User: Which surface of bacterial thioredoxin peroxidase does this 79-residue minibinder cover?

Target: MSLVGKPAPAFTLEGYAQGEFTTASLEALRGKWVLLLFYPLDFTFVCPTEMLAFSADAPAFRERDCEIFGISVDSKYAHKAWVETPRENGGLGGRLDFPLLSDLPRHTARDYGVMLEDIGVALRGLFIIDPHGIVVHETTNLLAVGRSSQEALRTLKAFQYVAGHDDEVCPANWDEGQESVRTTPAGVASYLTGR

Starting binder: SDIAFIRELAAEDPEISDEVQGALLYVFANGLGDDDDISFEEFKKILLLDDEEEARRNYETFLRGLREVREYRRRRRRR

The two are predicted to dock like this:
């Protein structure tokens, strides 16, 4: 069942960030936006491309008060090894601009409905959680296709916009600075006739 | 692959802790696996370990795991 519109399942997970082992708790993130980036395994093919793409965009997320966390079934020690391994050896090149969290027992992937039990790894699940702890957006990819950090950022901007504008919605393909739609028959008509 | 073998080894052997698996992943991903000079001090730095007694126990298991991965690599090269 979709989590959209529901409280995000709680977690407290160990991880690796910025040269240190760390712990992250969803409860401690209240008041901020959170992007959870579930992925199957460290040291694979698609996963490093996603981590690096989201890392490159992490400042844009941070400017919008959104914290990014990668989550896989690997230990924090595997995360450290992966982050610190050079890119030519399949690693992340020494620096990642957000924590990687360890879901060794696989409980968090199960709670978020992204556990692929046959293989014992997470699907490519992405969740945007608002400052009240409510899931506003989720996507899930099978393992062969990586996700777009730019689309995640666009989606975050749209949900932040409507959170600040009660009588407006973001239309298809909306990006920041573009016209919204007022939630009245006249508002819809005005938007559609301008298209 | 070396990474896949290390994961299988850790899944099958409960003595291969998460610490030991992490050290093996680091060593073989970085091409250090054929080097007999992985010292105890280098091992501790790889894992950010502070507890000497725990580190020593993990180091002994790490050395055994290193040997097993080297044996796997040797067999693959000769196929």
């Amino acid at each position: 069942m979709s989590l959209v519109g529901k409280p995000a399942p709680a977690f407290t997970l160990e991880g690796y960030a910025q040269g240190e082992f760390t712990t992250a708790s969803l409860e401690a993130l209240r008041g901020k936006w959170v992007l959870l980036l579930f992925y199957p395994l460290d040291f694979t093919f698609v996963c490093p491309t996603e981590m690096l793409a989201f890392s490159a965009d992490a400042p844009a997320f941070r400017e919008r008060d959104c914290e990014i966390f990668g989550i896989s079934v690997d230990s924090k020690y595997a995360h450290k090894a992966w982050v610190e391994t050079p890119r030519e050896n399949g690693g992340l090149g020494g620096r990642l601009d957000f924590p990687l969290l360890s879901d060794l027992p696989r409980h968090t992937a199960r709670d978020y409905g992204v556990m692929l039990e046959d293989i014992g790894v997470a699907l490519r699940g992405l969740f945007i959680i608002d400052p009240h702890g409510i899931v506003v957006h989720e996507t899930t990819n099978l393992l062969a296709v990586g996700r777009s950090s730019q689309e995640a950022l666009r989606t975050l901007k749209a949900f932040q916009y409507v959170a600040g504008h009660d009588d407006e919605v973001c239309p298809a393909n909306w990006d920041e600075g573009q016209e919204s739609v007022r939630t009245t028959p006249a508002g819809v008509a005005s938007y559609l006739t301008g298209r | 692959s070396d990474i896949a073998f290390i994961r299988e080894l850790a899944a099958e052997d409960p003595e291969i802790s998460d610490e030991v698996q992490g050290a093996l992943l680091y060593v073989f991903a970085n091409g250090l696996g054929d080097d007999d000079d992985i010292s105890f001090e280098e091992f501790k730095k790889i894992l950010l370990l502070d507890d000497e007694e725990e580190a020593r126990r993990n180091y002994e298991t790490f050395l055994r795991g290193l040997r097993e991965v080297r044996e796997y690599r040797r067999r693959r090269r000769r196929r």

Model: It covers the target helix running through Tyr77 and Glu84, the neighboring loops bearing Phe43, Asp74 and Thr85, and Phe21 on a strand. All structures and binding effects here are computed, not measured. Each variant makes swaps in the template, the best binder so far.

User: How does a variant with Arg7→Val, Glu19→Lys, Ala29→Leu and Leu47→Ile bind compared with the start?

Model: Arg7, in the binder's first helix, touches target Leu41, hydrogen-bonds to the Asp42 backbone and forms a salt bridge with Asp74. Binder Glu19 and Leu47 meet target Tyr77, and Ala29 meets target Phe43. The variant is predicted to bind far more weakly, with no reliable placement. Losing the arginine's interactions is one plausible cause.

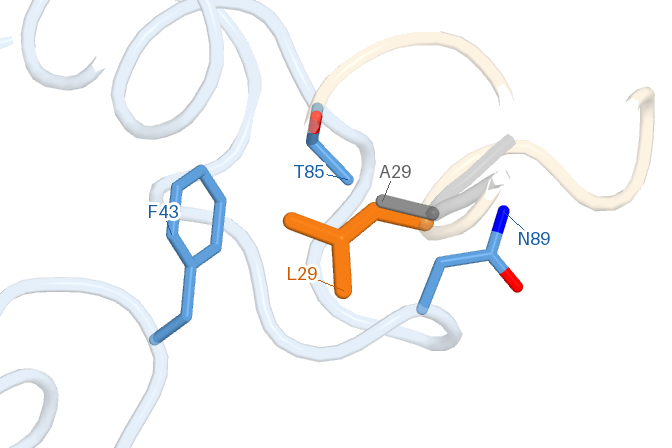
Ala29→Leu is shown with the old side chain gray, the new one orange, and target Phe43, Thr85 and Asn89 blue. In every panel, a dashed line is a polar contact in that particular model; the text counts only contacts that most of the models share.

User: Does combining Ile3→Leu, Arg7→Ala, Glu19→Arg and Ile46→Val improve binding, or is it a liability?

Model: Ile3 rests on target Phe43, Arg7 pairs with target Asp74, Glu19 touches target Tyr77, and Ile46's backbone hydrogen-bonds to target Lys80. The set is a large predicted liability, leaving the pose uncertain. Alanine cannot form the salt bridge, though the other swaps may contribute.

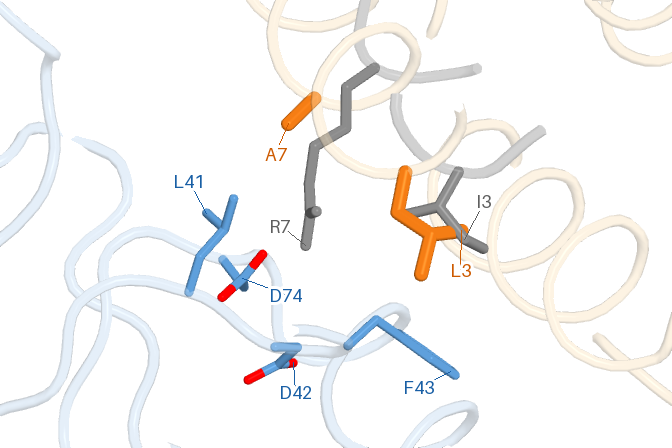
Arg7→Ala and Ile3→Leu appear with target Leu41, Asp42, Phe43 and Asp74.

User: Classify binding with Asn30→Leu and Leu48→Tyr as increased, decreased or unchanged.

Model: Asn30, in the binder's second helix, hydrogen-bonds to target Thr85, while loop residue Leu48 lies against target Phe21 and Lys80. Predicted binding is sharply decreased, and no dependable complex emerges. Leucine's side chain cannot hydrogen-bond, and tyrosine may be too bulky.

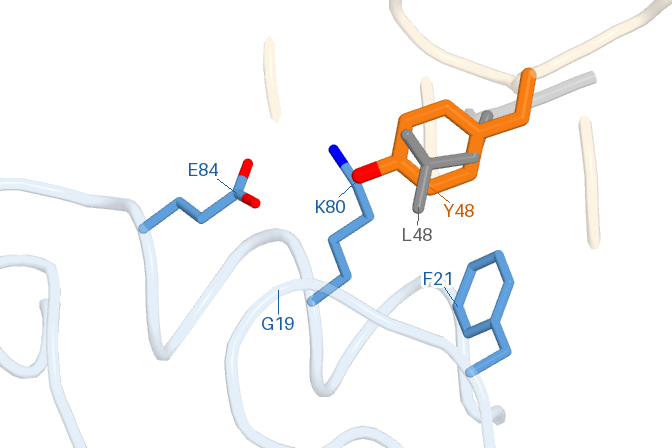
Leu48→Tyr appears with target Gly19, Phe21, Lys80 and Glu84.

User: How does the Glu19→Ala and Leu25→Val variant compare with the template?

Model: These second-helix residues touch target Tyr77 and Ala78, respectively. Modelled binding is about the same, so the template stays. Ala19 still meets target Tyr77, Val25 meets target Phe43, and binder Asp18 gains target Leu104. The charge at position 19 seems dispensable.

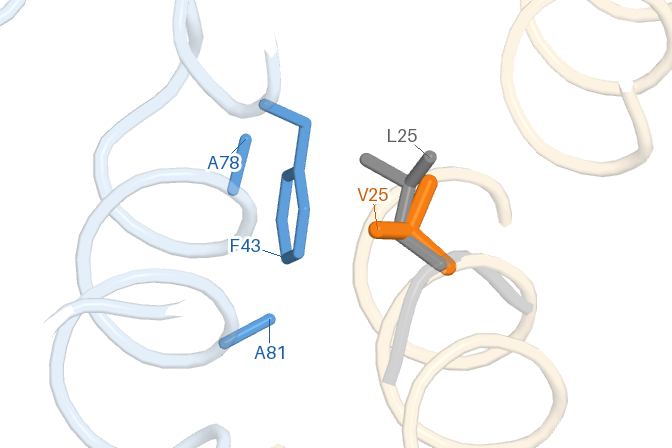
Leu25→Val appears with target Phe43, Ala78 and Ala81.

User: Do Ile3→Ala and Arg7→Ser help or hurt?

Model: Ile3 covers target Phe43, and Arg7 engages target Leu41, Asp42 and Asp74. The pair is predicted to hurt badly, with no settled pose. Shortening both side chains probably loosens the first helix's hold.

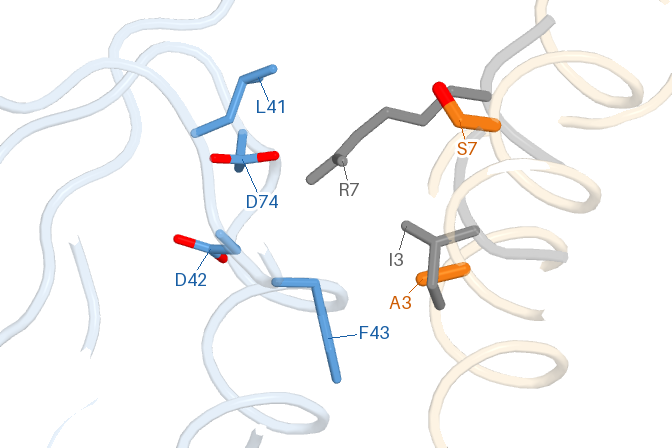
Arg7→Ser and Ile3→Ala appear with target Leu41, Asp42, Phe43 and Asp74.

User: Classify the effect of Asp18→Thr with Leu47→Trp.

Model: Asp18 touches target Ser75 and Tyr77, and third-helix Leu47 meets the same tyrosine. Predicted binding is essentially unchanged, and neither swap is kept. Thr18 retains only target Ser75, while Trp47 spans target Tyr77 and Lys80, so a gain may offset a loss.

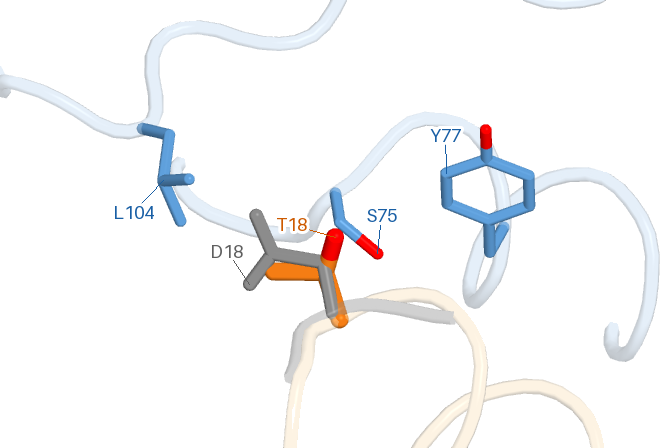
Asp18→Thr appears with target Ser75, Tyr77 and Leu104.

User: Describe binding with Ile3→Gln and Glu19→Asp.

Model: The original residues lean on target Phe43 and Tyr77, respectively. This variant is expected to bind far more weakly than the template and cannot be placed reliably. Polar glutamine and short, charged aspartate may cover those aromatic rings poorly.

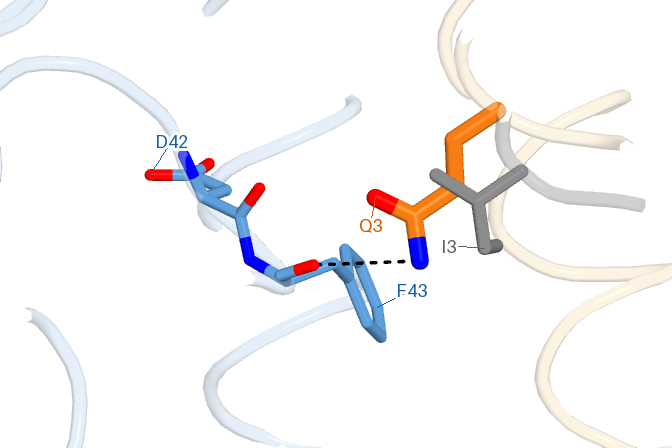
Ile3→Gln appears with target Asp42 and Phe43.

User: Is Arg7→Met with Tyr26→Val an improvement or a liability?

Model: Arg7 bonds to target Asp42 and Asp74, and second-helix Tyr26 covers target Ala81. It's a large predicted liability, without a trustworthy pose. Methionine is long but uncharged, and valine lacks tyrosine's broad ring, so either could be responsible.

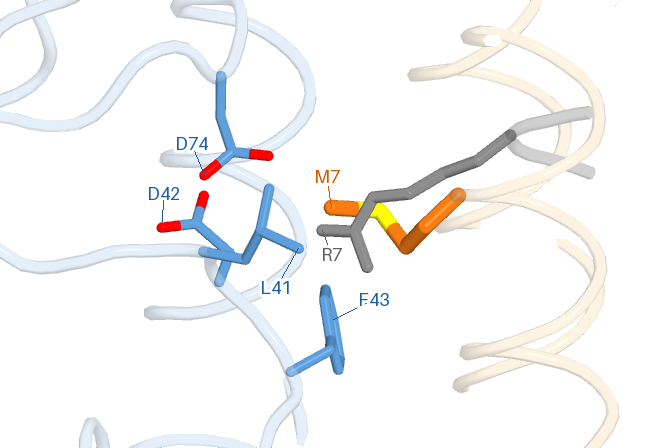
Arg7→Met appears with target Leu41, Asp42, Phe43 and Asp74.

User: Is binding increased, decreased or unchanged by Gly22→Ala, Leu25→Ile, Asn58→Asp and Glu68→Met?

Model: Gly22 grazes target Tyr77, Ala78 and Ala81, and Leu25 meets target Ala78. The other two, in the fourth helix, make no lasting contact. Computed binding is greatly decreased, with the placement unresolved. A methyl group at position 22 might crowd the target helix, but that swap isn't isolated.

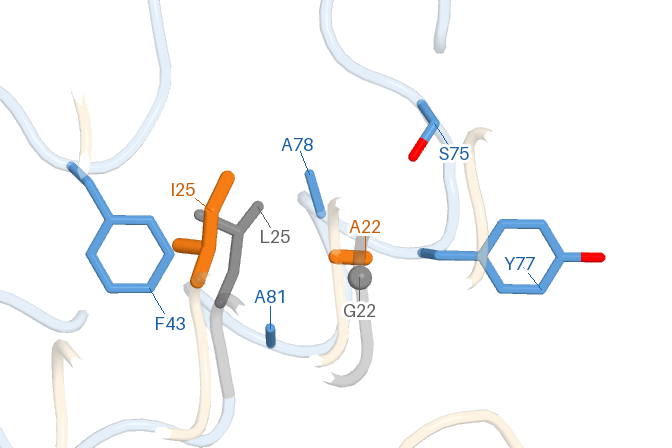
Gly22→Ala and Leu25→Ile appear with target Phe43, Tyr77, Ala78 and Ala81.

User: How does the Glu19→Ile and Leu63→Arg variant bind?

Model: Glu19 lies against target Tyr77, while fourth-helix Leu63 has no regular target partner. The variant is predicted to bind more tightly and becomes the template. Ile19 keeps the tyrosine contact, Arg63 stays off the interface, and binder Asp18 trades target Tyr77 for Leu104. A nonpolar side chain plausibly suits the ring, although Arg63 could help indirectly.

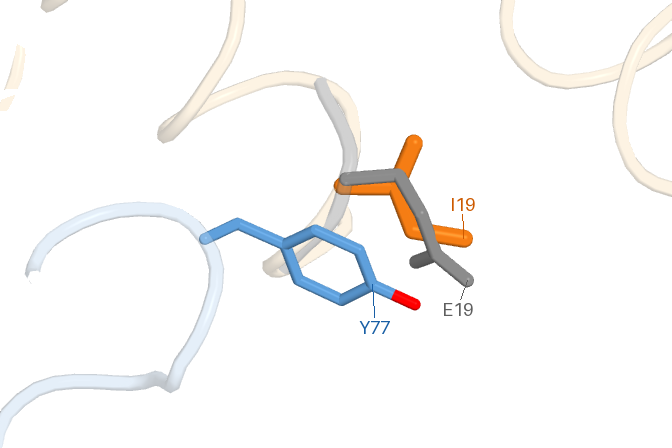
Glu19→Ile appears with target Tyr77.

User: Do Ser17→Asn, Asp18→Asn, Leu25→Ile and Leu47→Val improve binding or impair it?

Model: In this template, loop residue Ser17 has no consistent contact. Asp18 meets target Ser75 and Leu104, Leu25 meets target Phe43 and Ala78, and Leu47 meets target Tyr77. The swaps improve predicted binding, and all are carried forward. Asn18 adds target Tyr77, Ile25 keeps only target Phe43, Val47 retains its partner, and Asn17 remains free. Removing the charge at position 18 may help. Ile25 is tolerated here, adding suspicion to the earlier Gly22→Ala.

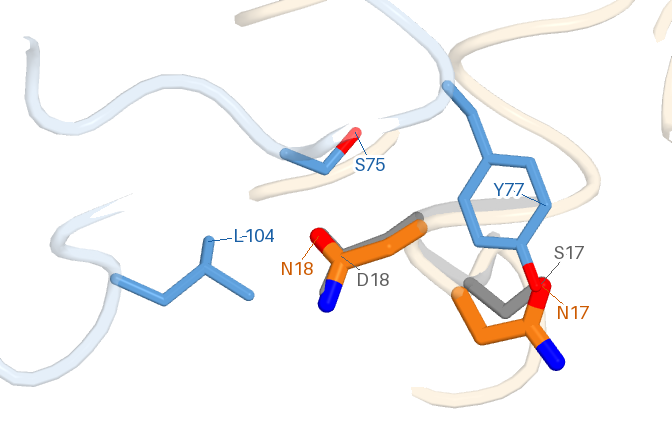
Asp18→Asn and Ser17→Asn appear with target Ser75, Tyr77 and Leu104.

User: Classify Ile19→Lys, Ile25→Leu, Asn30→Gln and Leu48→Met together.

Model: In order, the old residues contact target Tyr77, Phe43, Thr85, and Phe21 with Lys80. Modelled binding is about unchanged, so the template stands. Lys19 touches and hydrogen-bonds to target Tyr77, Leu25 regains target Ala78, Gln30 bonds instead to the target's Glu84 backbone, and Met48 adds target Glu20. Burying polar groups costs them their contact with water, which may cancel the gains.

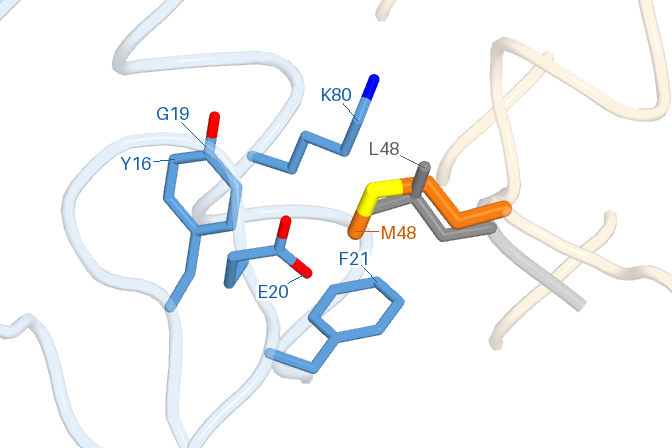
Leu48→Met appears with target Tyr16, Gly19, Glu20, Phe21 and Lys80.

User: Describe how Ile19→Met, Tyr26→His, Asn30→Tyr and Val47→Tyr affect binding.

Model: Ile19 and Val47 touch target Tyr77, Tyr26 covers target Ala81, and Asn30 bonds to target Thr85. Predicted binding is much weaker than the template's, with no clear docking arrangement. A smaller ring at position 26 or extra bulk at 30 may fit poorly, but the effects can't be separated.

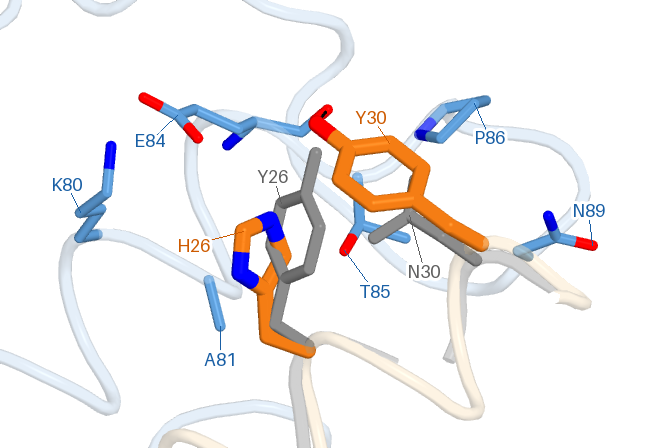
Asn30→Tyr and Tyr26→His appear with target Ala81, Glu84, Thr85 and their neighbors.

User: Are Ile3→Trp and Leu48→Met a benefit or a liability?

Model: Ile3 sits on target Phe43, and Leu48 on target Phe21 and Lys80. They're a large predicted liability. Both replacements keep those partners, and binder Ala29 gains target Thr85, so the contacts don't explain it. Because Met48 appeared in a neutral variant, the bulky tryptophan is the likelier cause.

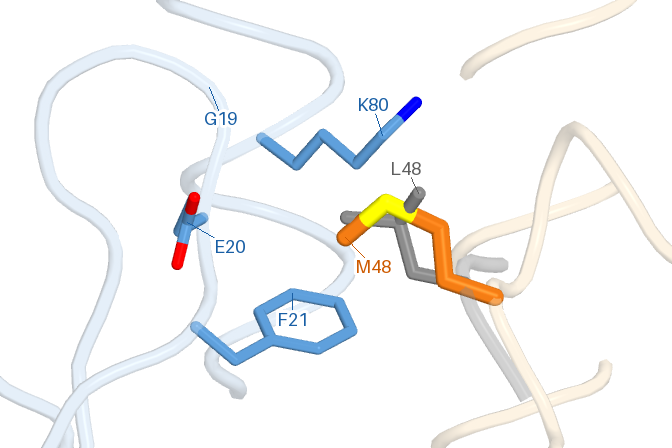
Leu48→Met appears with target Gly19, Glu20, Phe21 and Lys80.

User: Does binding increase, decrease or hold with Ile25→Val and Tyr26→Met?

Model: Ile25 meets target Phe43, and Tyr26 meets target Ala81. Expected binding decreases greatly. Both contacts survive, and Met26 also reaches target Glu84, so no lost partner accounts for it. Val25 was tolerated earlier, suggesting that the ring of Tyr26 matters.

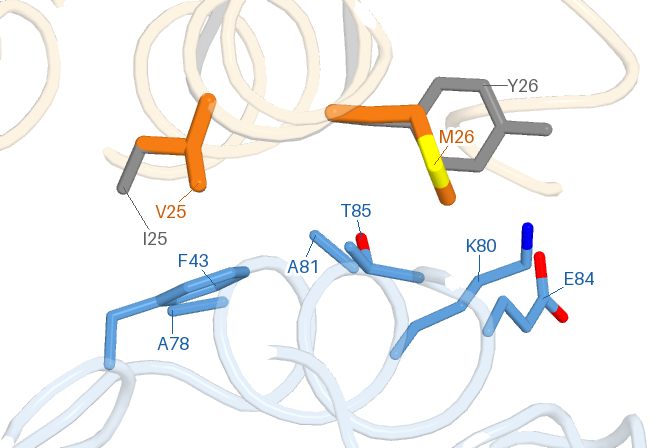
Tyr26→Met and Ile25→Val appear with target Phe43, Ala81, Glu84 and their neighbors.

User: How does Asn18→Glu with Leu48→Gly compare with the template?

Model: Asn18 touches target Ser75, Tyr77 and Leu104, and Leu48 touches target Phe21 and Lys80. This variant is predicted to bind more tightly and becomes the template. Glu18 keeps target Ser75 and Tyr77, Gly48 only brushes leucine's former partners, and binder Asn30 now nestles against target Thr85. The contacts don't readily explain the gain, though glycine might relax the loop. A neutral residue at position 18 is apparently unnecessary.

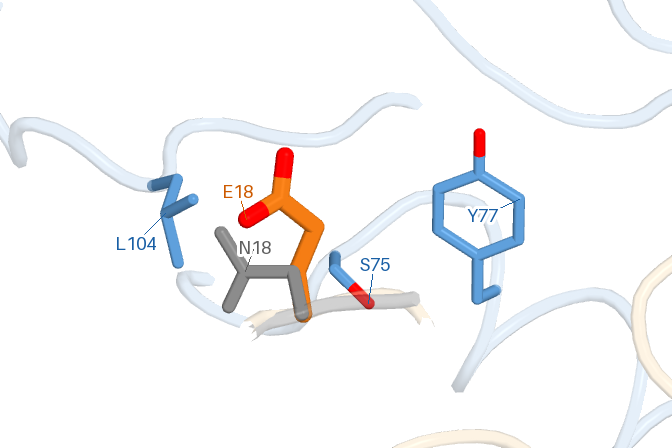
Asn18→Glu appears with target Ser75, Tyr77 and Leu104.

User: Do Asp37→Glu and Lys45→Arg improve binding, or are they a liability?

Model: Loop residue Asp37 has no stable target contact, and third-helix Lys45 hydrogen-bonds through its backbone to target Lys80. The prediction is neutral, and neither is kept. Glu37 stays unengaged and Arg45 preserves the bond, which probably depends little on the side chain.

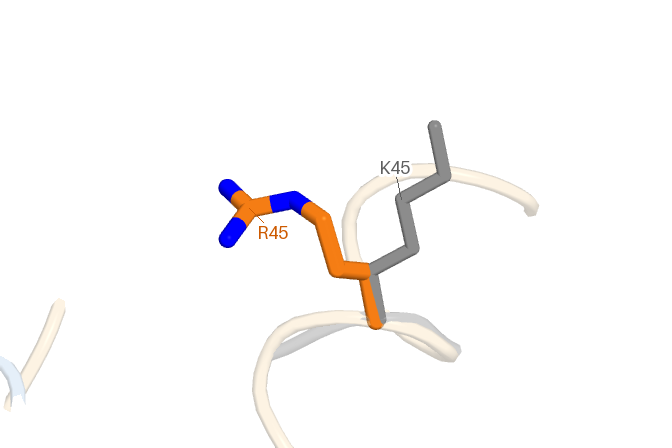
Lys45→Arg appears with no target residue close enough to draw.

User: Which design is best overall?

Model: The current template, whose predicted binding is far better than the start's: SDIAFIRELAAEDPEINEIVQGALIYVFANGLGDDDDISFEEFKKIVGLDDEEEARRNYETFRRGLREVREYRRRRRRR

It carries Ser17→Asn, Asp18→Glu, Glu19→Ile, Leu25→Ile, Leu47→Val, Leu48→Gly and Leu63→Arg, and its interface is modelled with confidence.

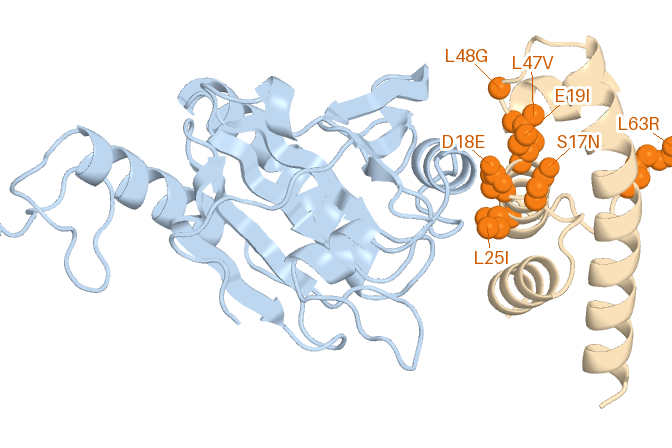
The final complex shows the target pale blue, the binder pale orange, and side chains that differ from the start as orange spheres.

User: What does this target want from a binder?

Model: The predictions favor an arginine at binder position 7 to engage target Asp74 and the Asp42 backbone, with aliphatic Ile3, Ile25 and Ala29 around target Phe43. They favor Glu18 beside target Ser75 and Tyr77, and nonpolar Ile19 against that tyrosine, though both positions accept some variety. Aromatic Tyr26 covers target Ala81, the Asn30 amide hydrogen-bonds to target Thr85, and the backbone at binder positions 45 and 46 holds target Lys80. Position 48 needs no large side chain.

They argue against replacing binder Ile3, Arg7 or Tyr26, enlarging Gly22, or putting leucine or tyrosine at position 30. Each of those swaps comes alongside others, so these cautions remain inferences.